# Reading an antibody interface on bacterial thioredoxin

One glutamate stands out near the C-terminal end of our target, a bacterial thioredoxin. It sits on a helix, where the starting antibody Fv surrounds it with arginine and tyrosine side chains. All structures and outcomes described here come from computation, and none has been measured in an experiment.

The target sequence: MSKVQHLDEAGLTQALAAHELILLAFWAPWCGPCQAFAPVFAEIADDYDEVLFGKVNVDAEPGLAAQFAVRSIPLVMAIREGVVLYAQPGGVSASALRELLAHVQAVDMQEVRAALAAEKDEPDV

The starting Fv: VH: EVQLVESGGGLVQPGGSLRLSCAASGFEGYLPYMHWVRQSPGKGLEWVARIRPSEGTTRYADSVKGRFTISADTSKNTAYLQMNSLRAEDTAIYYCSRPDFSTPSTLNYWGQGTLVTVSS VL: DIQMTQSPILLSASVGDRVTITCRASQDIKKYVAWYQQRTNGSPRLLIYSSSKLASGVPSRFSGSRSGTDFTLTISSLQPEDEADYYCQQYYGSRQTFGAGTKVEIK

Computed backbone of the complex, before any changes:
């Protein structure tokens, strides 16, 4: 039984409102490496009740693919408290995915939000 | 094990150019920030530049702005520092550094440095 | 740019001594200060972040504190391996700055 949710735009909006941490995989049916990654993604999802694991089919959701600037698939993305903390093309091993989740759960989000605010307030001139 | 290795240092005349590389290994995935920090004789640490590769945003110290360009290739886990119009005061050991995921701006990992000497 | 005025430049102390190093920021930077140790011929090592949080693997004899724009690194009982240069760093802005450094020598 897979806990992985297939997301469209409305589904992602609801997920962001309901979950502190979301892990996304962007994929398409024609993508061989995506097929190889799917079982790893589903396996890890079963171990993290508090994390939403979502898949976005870039053929079905070209608007989401454009919004997140997805240029290569599979792409793994971690969003915590509405901030993208990780975005990388390529599937990853189960151990790497667990390590990624441990890292993003340990992030000090006050520090992240302060750094992002400083970038907006300090022109690069 | 996380490792950062700088390369590309050497002797160059004033007005010359060098390109430094920082290769990361022992990572899976990509990091939010990469930094260059230098240390010259008789001076302490001086932050030089940073890049956030996911958005391509850069920041530079005033002492190098307009002369140095930081870039990154996330597919190779490598950052670069293109140094143009080099001056004697740019002589230093150049470190690359990066945060872990816990903060975007603290410098948790450091390479061993690469020496740049700018002299006639 | 935000300036970090670090003092003292040189500190000589005995093993077991309490050592204090101070940085003053030129403006309000909230808690966003880190402290680094650099031993002879070594690369810098993160000790403290967010003014007072101990980095992973750093001995508990190291501590940090903040009072307004004054930031302090304390070594409660100096050990021989603590002989090093120490630097504060502000990361409140997107363009970061270091203090000038403090050399700690063992008598």
């Amino acid at each position: 039984m897979s806990k992985v949710q297939h997301l469209d735009e409305a589904g992602l909006t609801q997920a962001l409102a309901a979950h502190e941490l979301i892990l996304l995989a962007f994929w398409a049916p024609w993508c061989g490496p995506c097929q190889a990654f799917a079982p790893v993604f589903a396996e890890i999802a079963d171990d993290y009740d508090e994390v939403l694991f979502g898949k976005v089919n870039v053929d079905a959701e070209p608007g989401l693919a454009a919004q997140f600037a997805v240029r290569s698939i599979p792409l793994v993305m971690a969003i915590r408290e509405g901030v993208v903390l990780y975005a990388q093309p390529g599937g990853v091993s189960a151990s790497a995915l667990r390590e990624l989740l441990a890292h993003v759960q340990a992030v000090d989000m006050q520090e992240v939000r302060a750094a992002l605010a400083a970038e907006k307030d300090e022109p690069d001139v | 094990e996380v490792q950062l290795v700088e390369s590309g240092g050497g002797l160059v005349q004033p007005g010359g150019s060098l390109r430094l590389s920082c290769a990361a290994s022992g990572f899976e995935g990509y990091l939010p920030y990469m930094h260059w920090v230098r240390q010259s004789p008789g001076k302490g640490l001086e932050w030089v530049a940073r890049i956030r590769p996911s958005e391509g945003t850069t920041r530079y110290a005033d002492s190098v702005k307009g002369r140095f360009t930081i870039s990154a290739d996330t597919s190779k886990n490598t950052a670069y520092l293109q140094m143009n119009s080099l001056r004697a005061e740019d002589t230093a050991i150049y470190y690359c550094s990066r945060p872990d995921f816990s903060t975007p701006s603290t410098l948790n990992y450091w390479g061993q440095g690469t020496l740049v000497t700018v002299s006639s | 740019d935000i300036q970090m005025t670090q003092s003292p430049i040189l500190l000589s102390a005995s093993v077991g001594d309490r050592v204090t190093i101070t940085c003053r920021a030129s403006q309000d930077i909230k808690k966003y200060v880190a402290w680094y140790q650099q031993r002879t011929n070594g690369s810098p090592r993160l000790l403290i972040y967010s003014s007072s949080k101990l980095a992973s693997g750093v001995p508990s004899r190291f501590s940090g504190s903040r009072s307004g724009t004054d930031f302090t690194l304390t070594i409660s009982s100096l050990q021989p391996e603590d002989e090093a240069d120490y630097y504060c760093q502000q990361y409140y802005g997107s363009r970061q700055t270091f203090g000038a450094g403090t050399k700690v020598e063992i008598k």

Antibody residues carry H: for the heavy chain or L: for the light chain, and target residues have no prefix. Numbering runs sequentially along each chain.

Our glutamate is Glu119. At the start, it forms salt bridges with H:Arg50 and H:Arg52 and a hydrogen bond with H:Tyr33. Elsewhere, H:Tyr30 lies against a target strand, H:Phe101 rests on Leu100, His103 and Val107, and the light chain meets the stretch from Asp108 to Glu122.

## CDR-H1 and CDR-H3

What do you expect from H:Y33E + H:F101Y? The mutant ranks worse than the start. It cannot be placed reliably on the target, so its contacts are unknown. An acid replacing the hydrogen-bond partner of Glu119 could repel it, and an added hydroxyl could fit poorly beside Leu100 and Val107, but we cannot separate the changes.

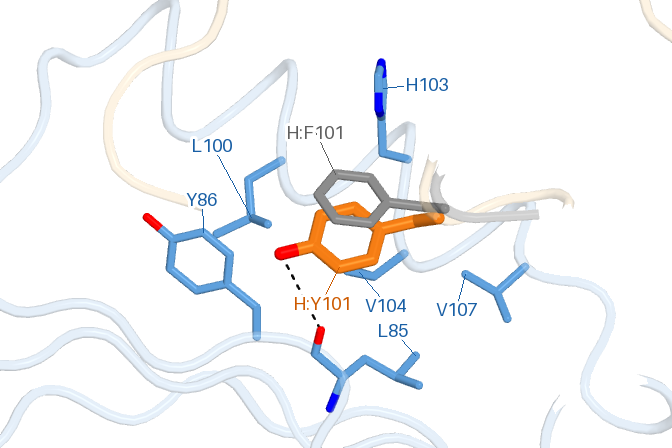
H:F101Y near Leu100, His103 and Val107, with the old side chain gray, the new one orange and target residues blue. These views use one predicted model apiece and draw its polar contacts as dashes; the description keeps to bonds found in a majority of the models.

How about H:Y30R + H:S102T? This also ranks worse, again without a trustworthy model of the complex. Beforehand, H:Tyr30 covers Tyr86 and Ala87, while H:Ser102 only grazes Ala106, Val107 and Asp108. A flexible, charged arginine may cover the strand poorly, though the branched threonine could share the blame.

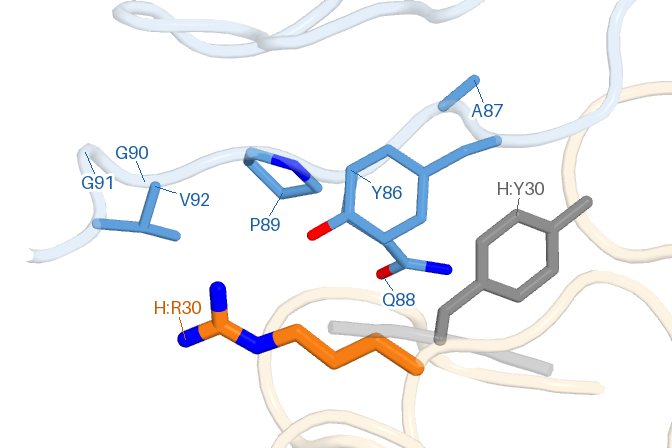
H:Y30R beside the target segment from Tyr86 to Val92.

What does H:P32A do? It ranks far better and becomes the best design so far. Neither proline nor alanine keeps a contact with the target, but their neighbors gain some. H:Phe27 meets Tyr86, and H:Tyr30 reaches Val84 and forms a hydrogen bond between its backbone and that of Leu85, while H:Arg50 loses its packing against Glu119. Proline restricts the backbone, so removing it plausibly lets CDR-H1 settle along the strand.

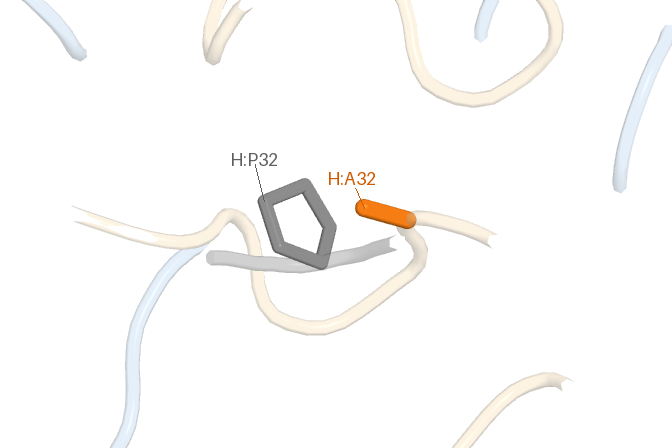
H:P32A, with no target residue near enough to be drawn.

With H:Ala32 kept, how does H:Y33N + H:F101I fare? It ranks far worse, and its placement is uncertain. The tyrosine it replaces bonds to Glu119, and the phenylalanine sits among Tyr86, Leu100, His103, Val104 and Val107. Asparagine has less reach, and isoleucine, though hydrophobic, lacks a broad, flat ring. Either could matter.

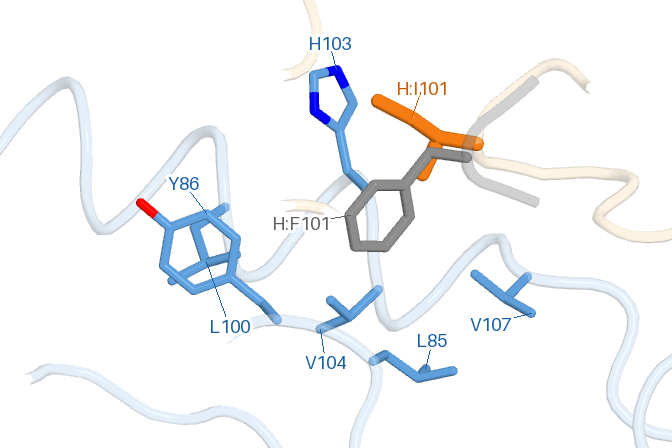
H:F101I amid Leu85, Tyr86, Leu100, His103, Val104 and Val107.

## The margins of the interface

Where would you rank L:Y92D + L:G93E? It ranks worse than the best design so far. Both original residues just brush Ala118. The aspartate still does, but the glutamate lands near the equally negative Glu122, and H:Thr103 and L:Tyr32 lose their packing against Glu111. Repulsion from this acidic region is a reasonable reading.

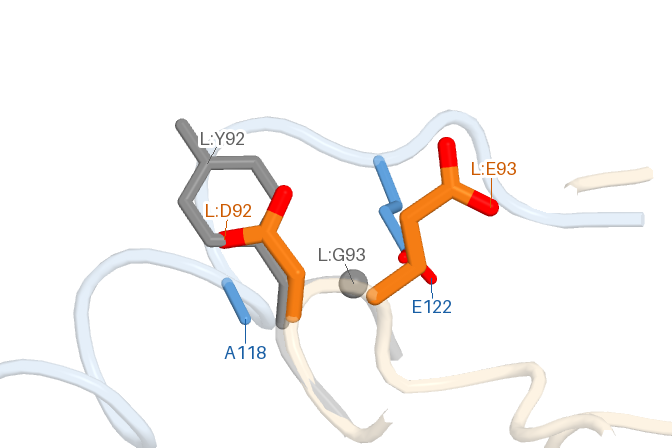
L:Y92D + L:G93E near Ala118 and Glu122.

And H:E28I + H:P99G? The pair is predicted to be strongly advantageous and joins H:P32A in the best design so far. Direct contacts say little: H:Ile28 skims Tyr86 and Gln88 as the glutamate did, and neither H:Pro99 nor H:Gly99 holds a contact.

Elsewhere, H:Asn77 gains a hydrogen bond to Gln88, H:Phe101 exchanges Leu100 for Leu85, H:Arg59 moves its salt bridge from Glu119 to Asp124, and H:Arg50 gives up its bridge to Glu119. A freer CDR-H3 or the removal of a negative charge may help, but neither change can be credited alone.

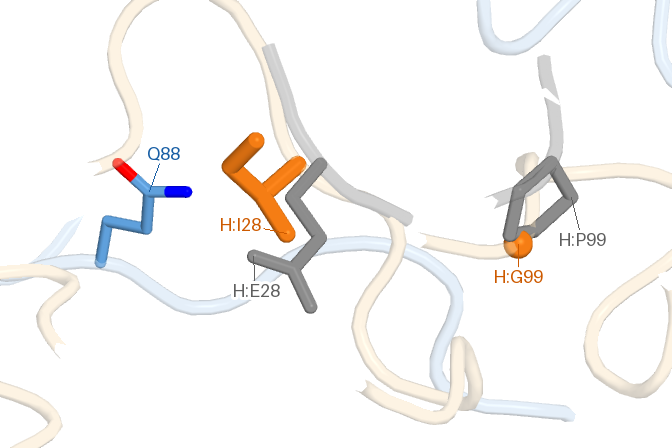
H:E28I + H:P99G, with the target's Gln88.

## Around Glu119

What happens when H:Y33F removes a hydroxyl? The change is predicted to be tolerated, ranking about the same, and is not carried forward. The hydrogen bond to Glu119 disappears, as does the bridge from H:Arg59 to Asp124, but the ring still leans on Glu119. This suggests that the hydroxyl is dispensable while the ring stays.

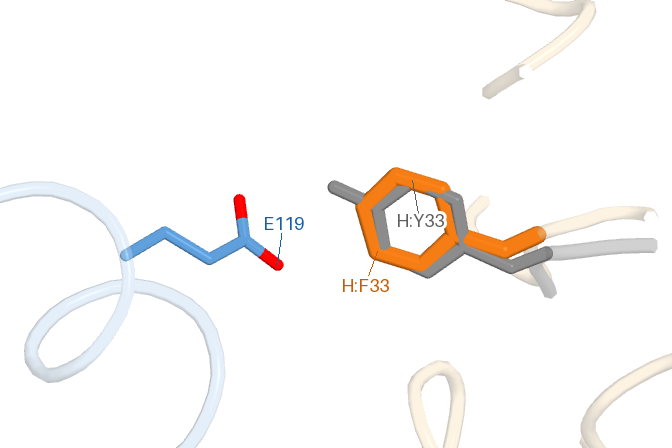
H:Y33F next to Glu119.

What would you predict for H:R52Y + L:K31S? It ranks far worse. Tyrosine touches Glu119 but cannot reproduce the arginine's salt bridge, and the serine drops the lysine's faint contact with Glu111. H:Arg50 now bridges to Glu119 without rescuing the mutant. Both changes remove positive charge facing an acidic helix, which may explain the cost.

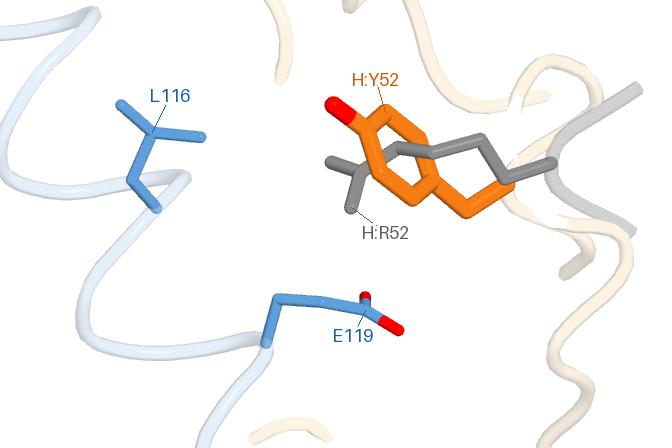
H:R52Y beside Leu116 and Glu119.

## The strand and the neighboring hydrophobic patch

How does H:Y30Q compare? It is predicted to be severely damaging. Glutamine keeps the backbone hydrogen bond to Leu85 and still lies along Val84, Leu85 and Tyr86, but loses Ala87; H:Arg59 also leaves Asp124. Backbone pairing seems insufficient by itself, and the strand probably favors an aromatic cover over a slender, polar one.

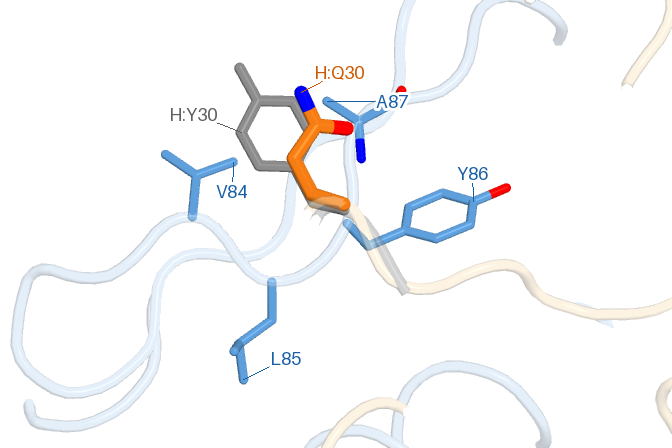
H:Y30Q along Val84, Leu85, Tyr86 and Ala87.

What follows from H:S102R? The mutant ranks far worse. Serine nestles against Asp108 and hydrogen-bonds to its backbone. Arginine makes hydrogen bonds of its own, with the backbones of Ala106 and Asp108, but H:Phe101 loses Leu85, and H:Arg52 and H:Arg59 lose their salt bridges. Fitting in the larger residue appears to disturb more than the new bonds repay.

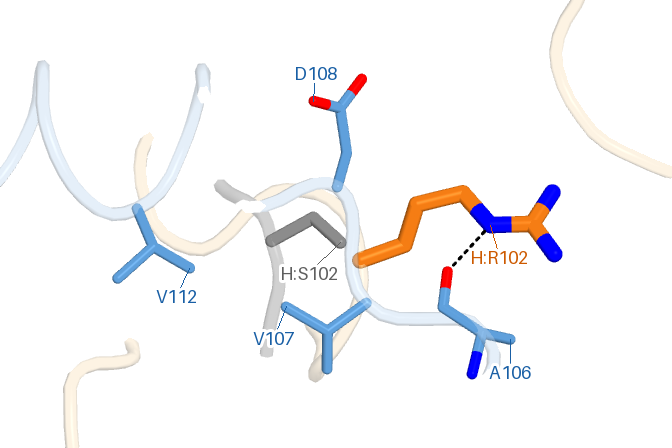
H:S102R near Ala106, Val107, Asp108 and Val112.

And next door, H:F101S? This too ranks far worse. Phenylalanine presses against Leu85, Tyr86, His103 and Val107, spanning strand and helix, whereas serine scarcely reaches Val107 and Val112. H:Phe27 also loses Ala96 and Glu99. Because this change stands alone, it supports what the earlier paired changes could only suggest: this patch favors a large nonpolar ring.

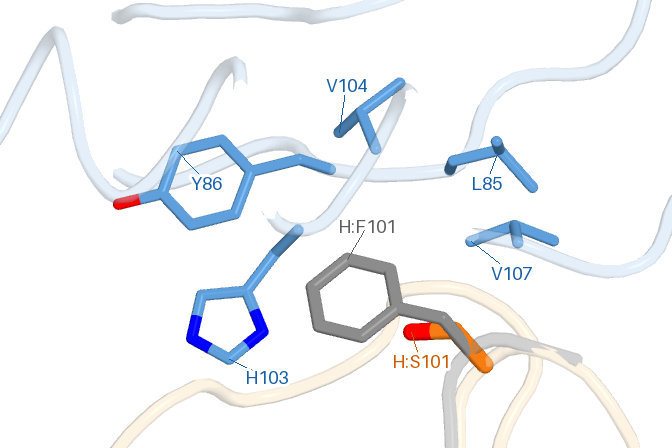
H:F101S among Leu85, Tyr86, His103, Val104 and Val107.

## The acidic helix and tail

Where does H:R52F + L:Y32K land? It is predicted to be highly damaging. The salt bridge from H:Arg52 to Glu119 goes, and phenylalanine finds no lasting contact. Lysine trades the tyrosine's packing against Ala118 for a glancing touch on Ala114. Again H:Arg50 takes up Glu119 to no avail. Both aromatic replacements point toward keeping H:Arg52, although neither is tested alone.

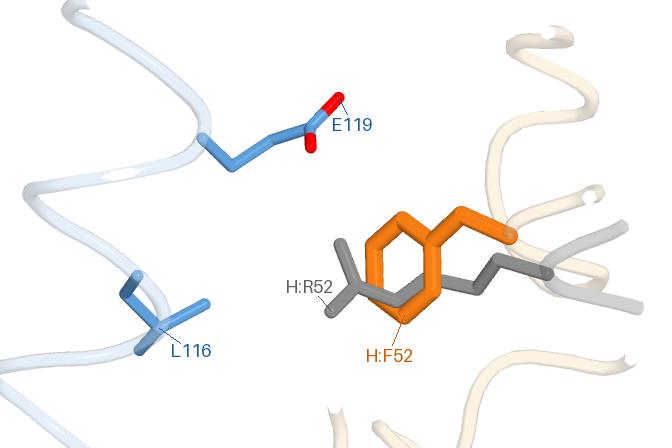
H:R52F with Leu116 and Glu119.

What about H:G26F + H:R59L? The pair ranks far worse. Neither H:Gly26 nor H:Phe26 engages the target, leucine loses the arginine's packing and salt bridge with Asp124, and H:Phe27 slips off His103. It is tempting to blame the bridge, but H:Y33F loses it at no evident cost. Lost positive charge, or lost glycine flexibility beside H:Phe27, may matter more.

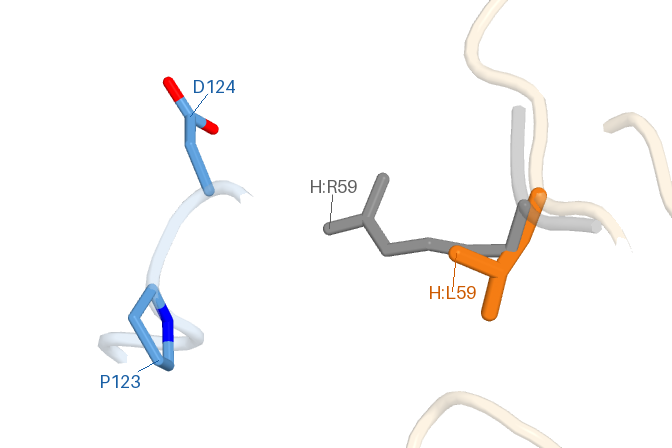
H:R59L beside Pro123 and Asp124.

How does L:Y92D behave by itself? It ranks worse. Tyrosine only brushes Glu122, and aspartate has no persistent partner. Contacts with Asp108, Glu111 and Asp124 fall away elsewhere. The local contacts explain little, but added negative charge near the acidic tail may be unfavorable even without touching it.

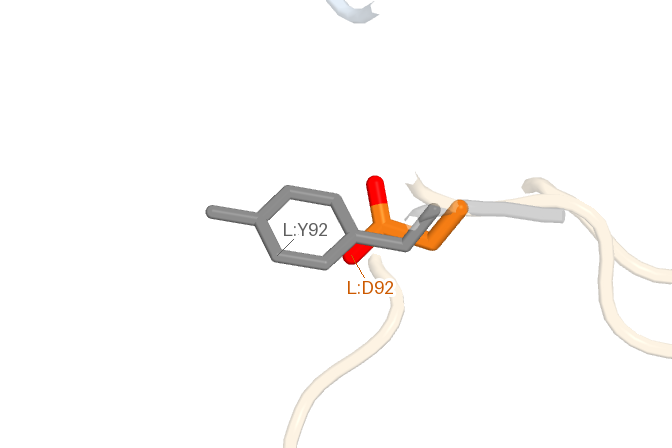
L:Y92D, with no target residue close enough to show.

What, then, of L:G93K? It is predicted to be tolerated, ranking about level with the best design so far, so glycine stays. Lysine rests against Glu122, which glycine hardly reaches, while some packing at Asp108, Glu111 and Asp124 is lost. An opposite charge near an acid does not guarantee a gain.

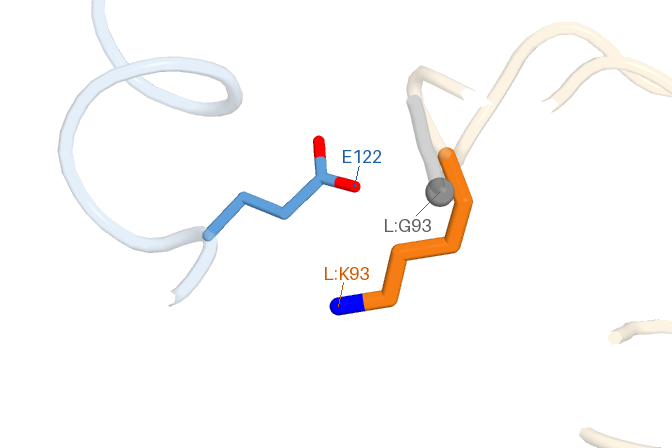
L:G93K next to Glu122.

How would you call H:L31D + H:Y33N? The mutant ranks far worse. Aspartate still touches Leu116, but puts a charge where leucine offered a nonpolar partner. Asparagine keeps a hydrogen bond to Glu119 and loses the ring's packing, the reverse of the tolerated H:Y33F. Both changes plausibly cost something, in unknown shares.

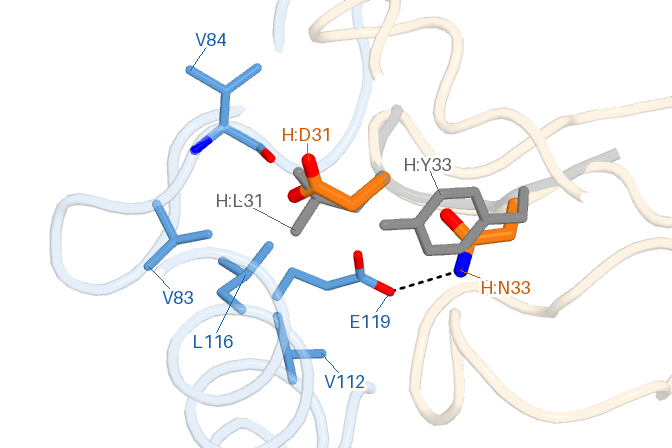
H:L31D + H:Y33N near Val83, Val84, Val112, Leu116 and Glu119.

## The whole interface

The best design overall carries H:E28I + H:P32A + H:P99G. It ranks far better than the start, and its interface is predicted with confidence.

Its sequence: VH: EVQLVESGGGLVQPGGSLRLSCAASGFIGYLAYMHWVRQSPGKGLEWVARIRPSEGTTRYADSVKGRFTISADTSKNTAYLQMNSLRAEDTAIYYCSRGDFSTPSTLNYWGQGTLVTVSS VL: DIQMTQSPILLSASVGDRVTITCRASQDIKKYVAWYQQRTNGSPRLLIYSSSKLASGVPSRFSGSRSGTDFTLTISSLQPEDEADYYCQQYYGSRQTFGAGTKVEIK

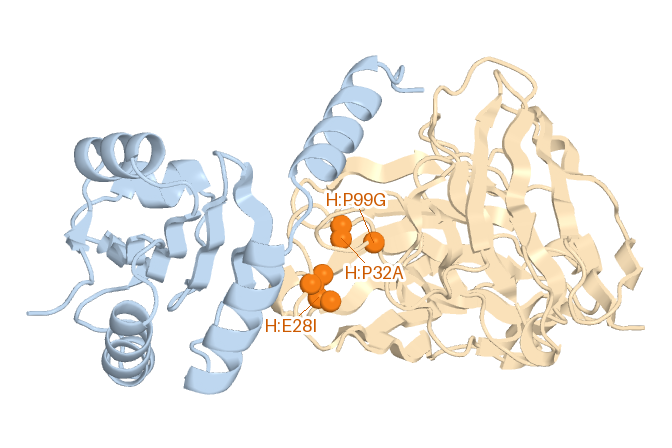
The final complex, with the target pale blue, the binder pale orange and the side chains that differ from the start as orange spheres.

So what does this target want from a binder? The predictions favor aromatic rings over the strand and its neighboring patch: H:Tyr30 along Val84 to Ala87, and H:Phe101 among Leu85, Tyr86, His103 and Val107. Single changes support both. H:Phe27 and H:Leu31 extend the nonpolar cover, on less direct evidence.

At Glu119, they favor a ring at H:33, either tyrosine or phenylalanine, and probably the positive charge of H:Arg52. Beside Asp108 they prefer the small H:Ser102, and near the tail H:Arg59 seems worth keeping.

Both predicted gains involve replacing a proline that has no lasting target contact, at H:32 and at H:99, the latter together with H:E28I. This suggests looking at residues that shape a loop as well as those that touch the target. The predictions argue against acids in CDR-L3, arginine's bulk at H:102, and trading the central rings for smaller polar side chains.